User: Which surface does this nanobody cover on its target, the N-terminal MaoC-like dehydratase domain-containing protein from a Rhodobiaceae bacterium?

Target: MLNLNAINYEFPGDSFIIDKKTNELVSLSTGKQTSINIDNNDSHQIFSLIAMSHSGISLDELFKLLDFDVSKGPMLGQCDISFNSKIMLNQKYDVKGRIISLDHKKSKKIGDIDIVKFVVEIILEKEKIVSAEYTLILPC

Starting binder: QVQLVESGGGLVQPGGRLRLSCAASGFTSIPDATQWYRQSPGTERELVAAIDKNGWVFDYGDSVKGRFTISRDNAKTTVYLEMNSLKPEDTATYYCSAFNKLVFYWGRGTQVTVSS

This is the structural model for those sequences.
């Protein structure tokens, strides 16, 4: 039984600055980029990884918070990410996250599962620049 | 000085398996994330899988889901890519990459060739 008191639990978070060098994703030769291209799949994948890595909560800490038995095989599902504004270099960003929902689902094929959704947001001056919603699938 | 060294590439038959290793040195702590990319000539590089410092595993690319698994050793200095059920379209140079405090580091790559 998952801990329902975990709904709205706020993750510790983090802060970071993106400079030019950290904006390069691929090339062994230096390419210049002044902003991250948010319209391609590579930016989506990288920013879902960056957001999670700065959430301040580990996988083990989250499972302890939820009272989940890790031997039952958790799965991280899809990440829905949205960009509200262009990400600019040399600005200080804050990262905040929280658990937004716990739902129970019955499946004839897989059996009962719990679905946990949590959001991690990258924020500049109280504006949500990036919002990443993660779906965690927890077999019962 | 940070170094990422890939190993474990080679020639393998279709349906075979390989295990790539990425040995990291020069980091003062576990990097924020470590990831595998691949690239074939004439294509854009493709992010394949990642593992972050918090233990989250990310699988990318529908063509590799269920066949490739990323993991990290207990000492947290080596990250692996276990590649199963290999197909000719998996032929590529595989690069280990890491980021720490948003500075990106790259290995030199290891070649994987899947051919009869």
């Amino acid at each position: 039984m998952l801990n329902l008191n975990a709904i709205n639990y706020e993750f510790p978070g983090d802060s970071f600055i993106i400079d030019k060098k950290t904006n390069e994703l691929v090339s062994l030769s230096t390419g210049k980029q002044t902003s991250i291209n948010i319209d391609n799949n590579d930016s989506h994948q990288i920013f879902s990884l960056i957001a999670m890595s700065h959430s301040g909560i580990s996988l083990d800490e989250l499972f302890k918070l939820l009272d989940f038995d890790v031997s039952k095989g958790p799965m991280l599902g899809q990440c829905d990410i949205s960009f509200n504004s262009k990400i600019m270099l040399n600005q200080k960003y804050d990262v905040k996250g929280r658990i937004i929902s716990l739902d129970h689902k019955k499946s004839k094929k897989i059996g009962d599962i719990d679905i946990v959704k949590f959001v991690v947001e990258i924020i500049l001056e109280k504006e949500k620049i990036v919002s990443a919603e993660y779906t965690l699938i927890l077999p019962c | 000085q940070v170094q990422l060294v890939e190993s474990g590439g080679g020639l393998v038959q279709p349906g075979g398996r390989l295990r790539l290793s990425c040995a990291a040195s020069g980091f003062t702590s576990i990097p924020d994330a470590t990831q595998w990319y691949r690239q074939s000539p004439g294509t854009e590089r493709e992010l394949v899988a990642a593992i972050d410092k918090n233990g989250w595993v990310f699988d990318y690319g529908d063509s590799v889901k269920g066949r490739f698994t990323i993991s990290r050793d207990n000492a947290k200095t080596t990250v692996y890519l276990e590649m199963n059920s290999l197909k000719p379209e998996d032929t590529a140079t595989y690069y280990c990459s890491a980021f720490n405090k948003l500075v990106f580091y790259w290995g030199r790559g290891t070649q994987v060739t899947v051919s009869s």

Reply: It covers the target's helical stretch from Q45 to S53, a hydrophobic patch including L59, L62, L76 and F118, and residues between F16 and L28. Numbering is sequential along each chain, not by an antibody scheme. All structures and outcomes here are computed, so experiments might show something different.

User: What does F104→H in the binder's CDR3 do?

Reply: The predicted effect is negative. F104 rests against target L25, whereas the histidine variant has no reliable pose. A more polar ring probably suits that leucine less well.

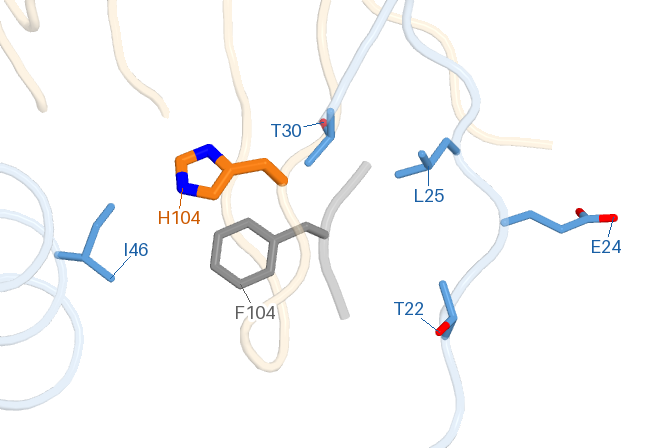
F104→H near target E24, L25 and I46, with the old side chain gray, the new one orange and target residues blue. Dashes in these pictures mark polar contacts in a single prediction; the description keeps to bonds found in a majority of the models.

User: And F104→N?

Reply: Predicted affinity decreases sharply, again without a dependable pose. A small amide presumably cannot replace the ring's hydrophobic contact with target L25.

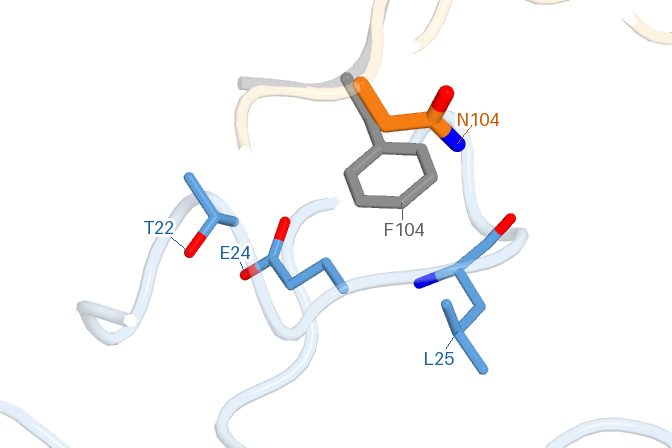
F104→N laid onto the earlier pose, near target T22, E24 and L25.

User: What about F58→L in CDR2?

Reply: It underperforms badly in silico. F58 lies against target L49, M52 and L76. Leucine may be too small to span them, though the variant's placement is uncertain.

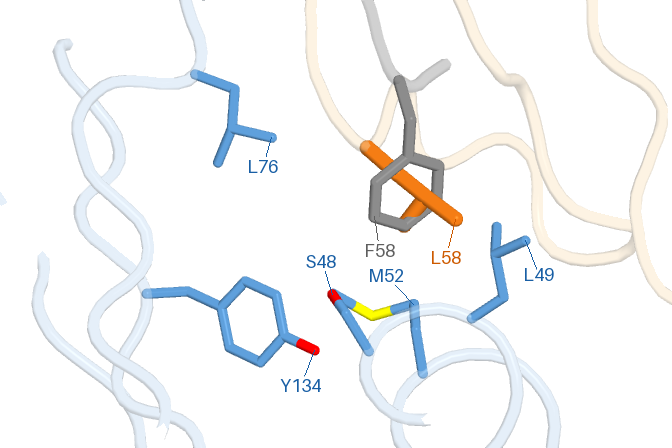
F58→L near target L49, M52 and L76.

User: How does L102→G in CDR3 fare?

Reply: Predicted affinity increases greatly, making this the incumbent, the design that later steps build on. Leucine's contacts with target F16, I18, T22 and I50 give way to a hydrogen bond between the glycine and target D19 backbones. Binder V103 gains contact with target D19, and binder D32 and F99 with target H54, although F99 leaves target L49. Removing the side chain may let the loop settle closer.

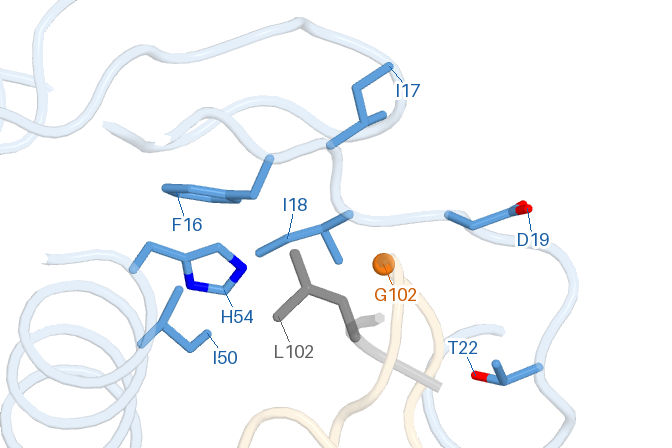
L102→G near target F16, I18, D19, T22 and I50.

User: What about D52→T with W56→F, both in CDR2?

Reply: This is a poorer predicted binder. Threonine still touches target S53 but loses the hydrogen bond to its backbone. Phenylalanine loses target L76 and F118, and lacks the ring NH that bonds to target I57's backbone. Binder N54 gains hydrogen bonds, while CDR3 loses contacts with target D19. Neither change is tested alone.

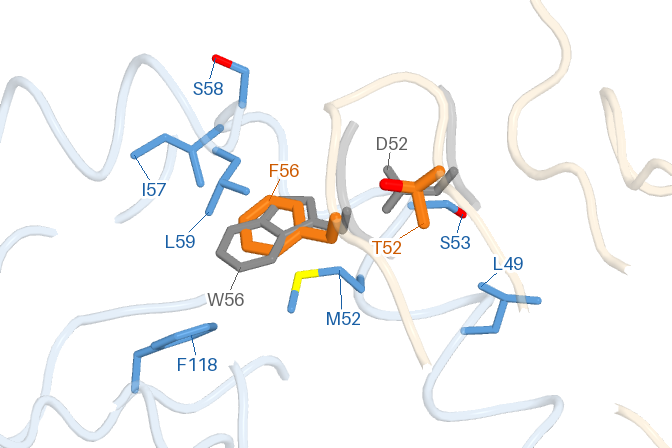
D52→T and W56→F near target S53, I57 and F118.

User: And D52→T with V57→P in CDR2 and V103→N in CDR3?

Reply: The trio outperforms the incumbent in silico and carries forward. T52 adds contact with target M52, and P57 meets target L59, where valine had no steady partner. V103 merely touched target D19; N103 hydrogen-bonds to it and to the target backbone at K21 and T22. Binder N54 also gains hydrogen bonds, although G102's bond and the target H54 contacts disappear. An amide plausibly suits this polar target loop, but the credit cannot be divided.

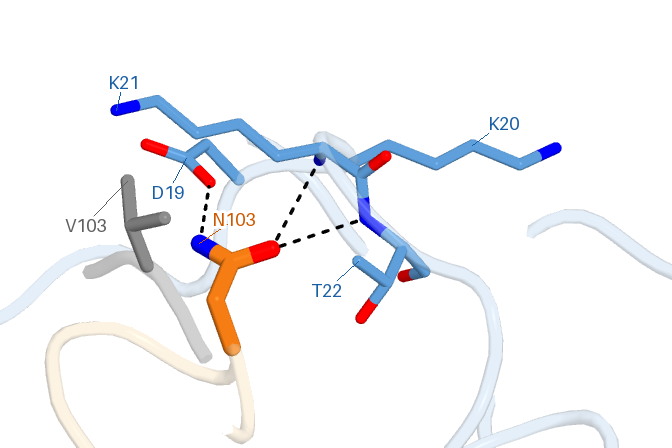
V103→N near target D19, K21 and T22.

User: What do G102→N and N103→R do in CDR3?

Reply: Their predicted effect is strongly negative. The binder shifts, N102 only grazes the target, and arginine finds no lasting partner to replace N103's hydrogen bonds. Binder P57 loses target L59, and binder F104 trades target L25 for V26.

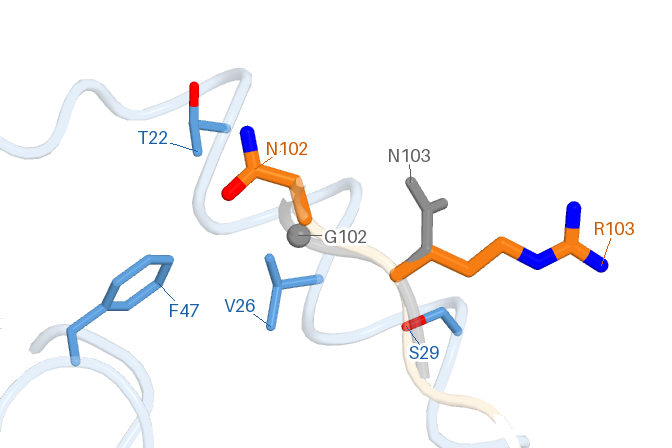
G102→N and N103→R near target T22, V26 and F47, with the old binder laid onto the new pose.

User: How about F58→L on the present incumbent?

Reply: Predicted affinity decreases steeply. Leucine keeps target L49 and M52 but loses L76 and Y134, suggesting that the ring's reach matters. Binder N103 also loses its bond to target T22.

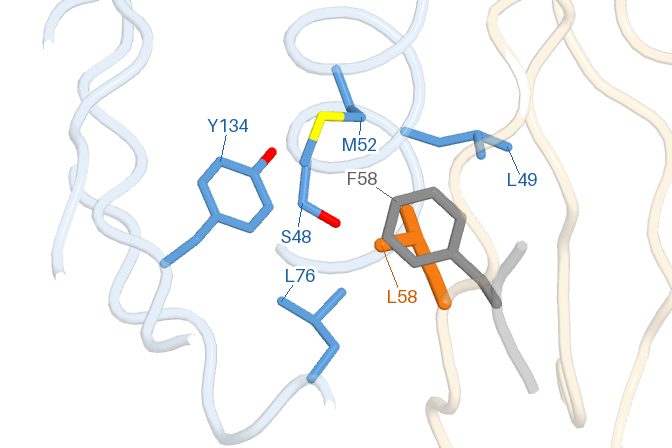
F58→L near target L49, M52, L76 and Y134.

User: And G102→F?

Reply: It is a much poorer predicted binder. Like glycine, phenylalanine only brushes the target, while neighbouring N103 loses its packing against target K21 and its bond to T22. Bulk here seems to disturb the loop for little return.

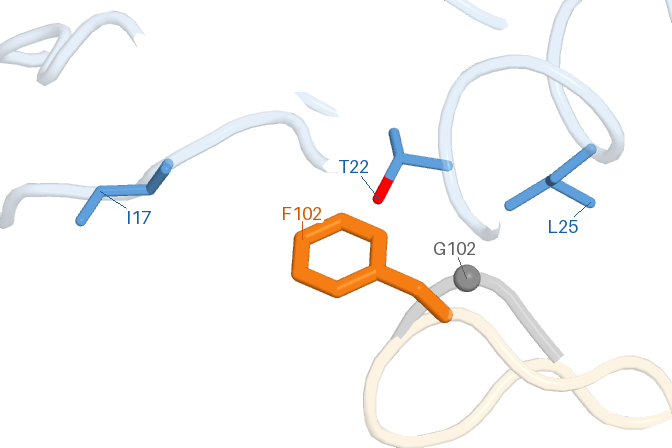
G102→F near target I17, T22 and L25, with the old binder laid onto the new pose.

User: What happens with W56→L?

Reply: It underperforms by a wide margin in silico, with no trustworthy pose. Tryptophan contacts target M52, S58, L59, L62 and F118 and bonds to the I57 backbone. Leucine offers less surface and no side-chain donor, which likely explains the drop.

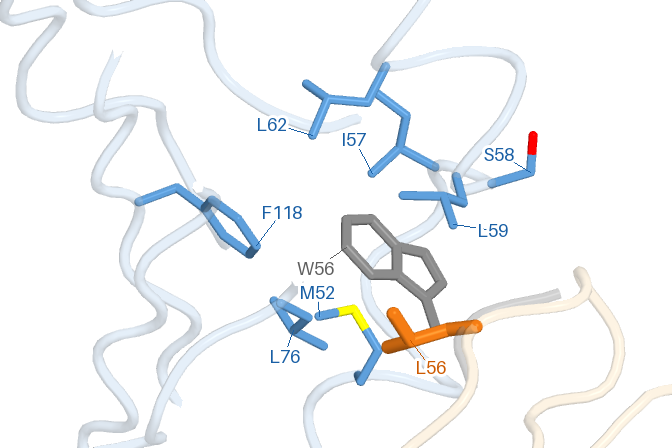
W56→L laid onto the earlier pose, near target M52, I57, L59 and F118.

User: And N54→S in CDR2?

Reply: Predicted affinity decreases. Serine retains contact with target S58 and the backbone bond to L59, but loses hydrogen bonds to target M52, S55 and I57, probably because a short hydroxyl cannot bridge them. Binder N103 loses some contacts too.

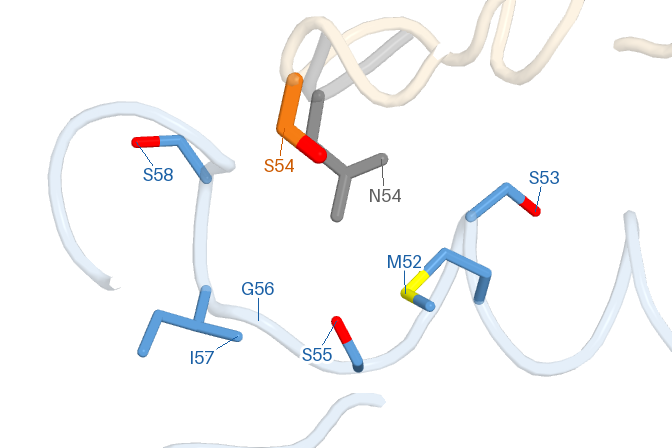
N54→S near target M52, S55, I57 and S58.

User: What does D32→L do in CDR1?

Reply: The predicted effect is strongly negative. Aspartate hardly meets target S53 and H54, whereas leucine packs against both and adds a backbone hydrogen bond to S53. Binder N103 loses its bond to target T22, but the local contacts do not explain the outcome.

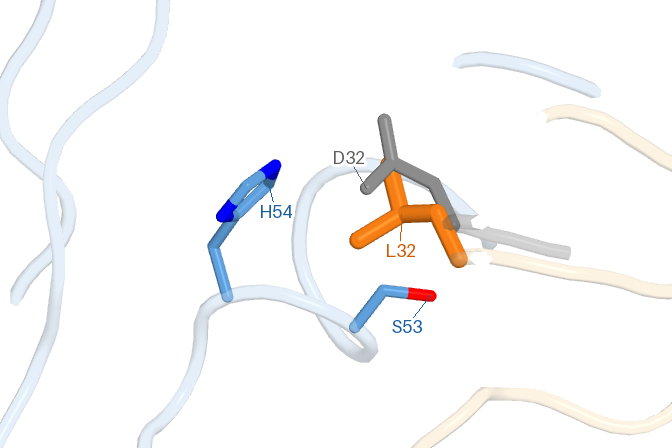
D32→L near target S53 and H54.

User: And D32→G?

Reply: It too is a far poorer predicted binder. Glycine just skims target S53, and the same N103 bond disappears. Aspartate's charge or its influence on loop shape may matter, though the contacts cannot establish that.

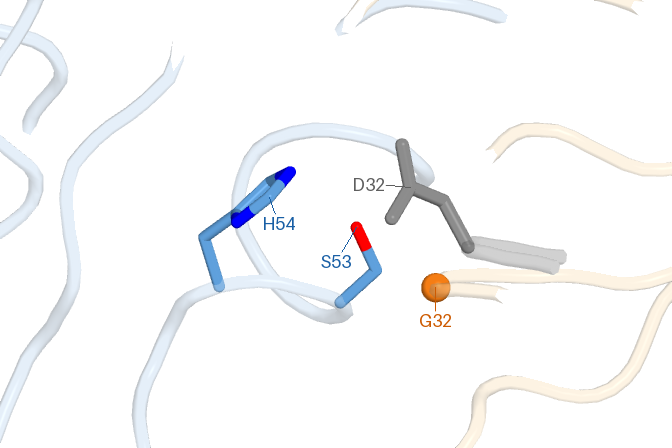
D32→G near target S53 and H54.

User: What about F99→L with N100→Q in CDR3?

Reply: The predicted effect is positive, and both changes join the incumbent. Leucine keeps phenylalanine's contacts with target I46 and I50, so an aliphatic side chain seems sufficient. Binder position 100 has no steady partner before or after, while K101 gains contact with target D19. This step does not separate the two changes.

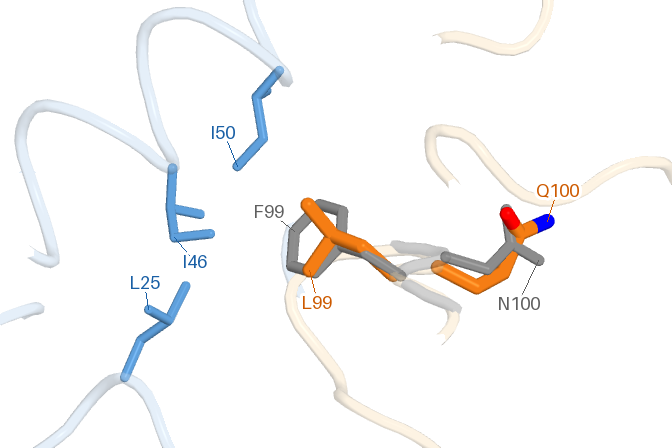
F99→L and N100→Q near target L25, I46 and I50.

User: How do D32→Q, T52→V and G102→T fare, one in each CDR?

Reply: Predicted affinity decreases greatly, and no reliable pose emerges. Valine removes a hydroxyl beside target M52 and S53, glutamine removes a charge, and threonine adds bulk near target I18 and L25. Any of these could contribute.

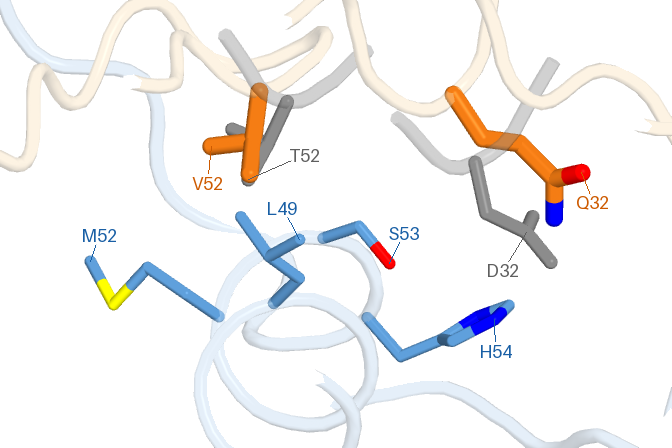
T52→V and D32→Q near target M52, S53 and H54.

User: And F58→Y in CDR2 with F104→W in CDR3?

Reply: The pair underperforms heavily in silico, and the pose is different. Y58 keeps target L49 but leaves M52, L76 and Y134, bonding to target S29's backbone instead. W104 trades target E24, L25 and I46 for L28 and S29. One or both larger side chains may fit the original site poorly.

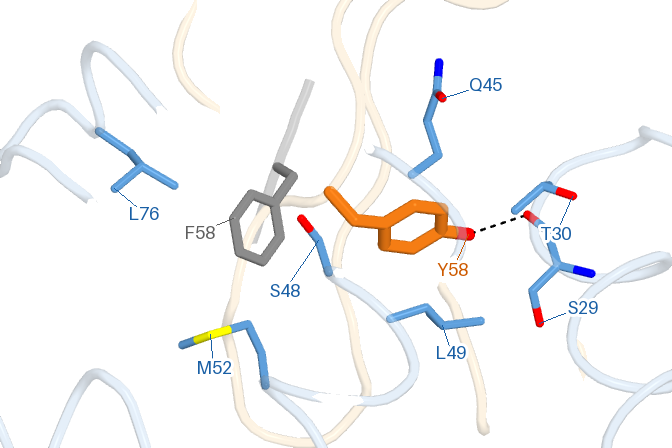
F58→Y near target S29, L49, M52 and L76.

User: What about F58→W with G102→N?

Reply: This is a much poorer predicted binder. Tryptophan keeps target L49, L76 and Y134 but loses M52, and N102, like glycine, scarcely touches the target. Binder K53 loses target S53, and binder K101 loses target D19. Extra bulk at either position could be responsible.

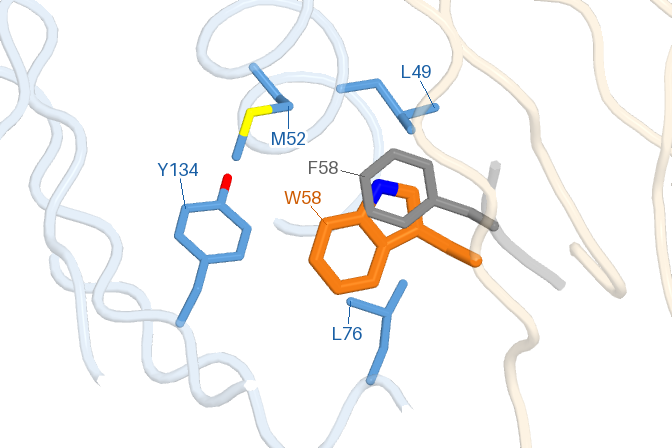
F58→W near target L49, M52, L76 and Y134.

User: Which design is best overall?

Reply: The incumbent carrying D52→T, V57→P, F99→L, N100→Q, L102→G and V103→N is a far better predicted binder than the start, with a confidently modelled interface.

Its sequence: QVQLVESGGGLVQPGGRLRLSCAASGFTSIPDATQWYRQSPGTERELVAAITKNGWPFDYGDSVKGRFTISRDNAKTTVYLEMNSLKPEDTATYYCSALQKGNFYWGRGTQVTVSS

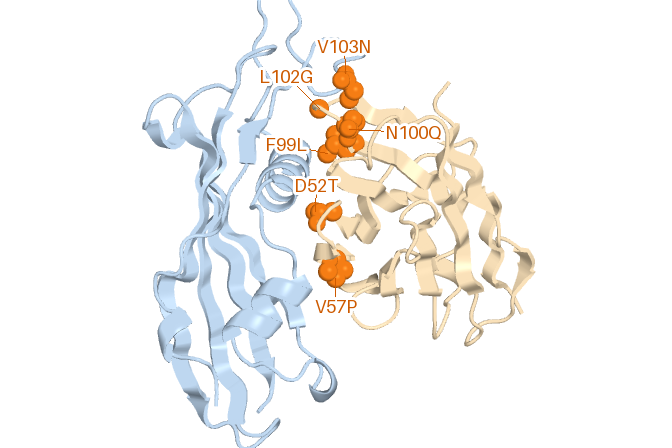
The whole final complex, with the target pale blue, the binder pale orange and side chains that differ from the start as orange spheres.

User: What does this target want from a binder?

Reply: The predictions favor closely fitted aromatics on its hydrophobic surface: binder W56 against target M52, L59, L62, L76 and F118, binder F58 across target L49, M52, L76 and Y134, and binder F104 on target L25 and I46. They also favor amides where target backbone is available, with binder N54 bonding to target M52, S55 and I57, and binder N103 to target D19 and T22.

In the binder, glycine is preferred at 102 and aspartate at 32, despite their slight contact. T52, P57, L99, Q100 and N103 are supported only as parts of combined changes. The predictions argue against shrinking binder positions 54, 56 or 58, making 104 polar, or adding bulk at 102. Larger aromatics at 58 and 104 also look unpromising, though they appear only alongside other changes.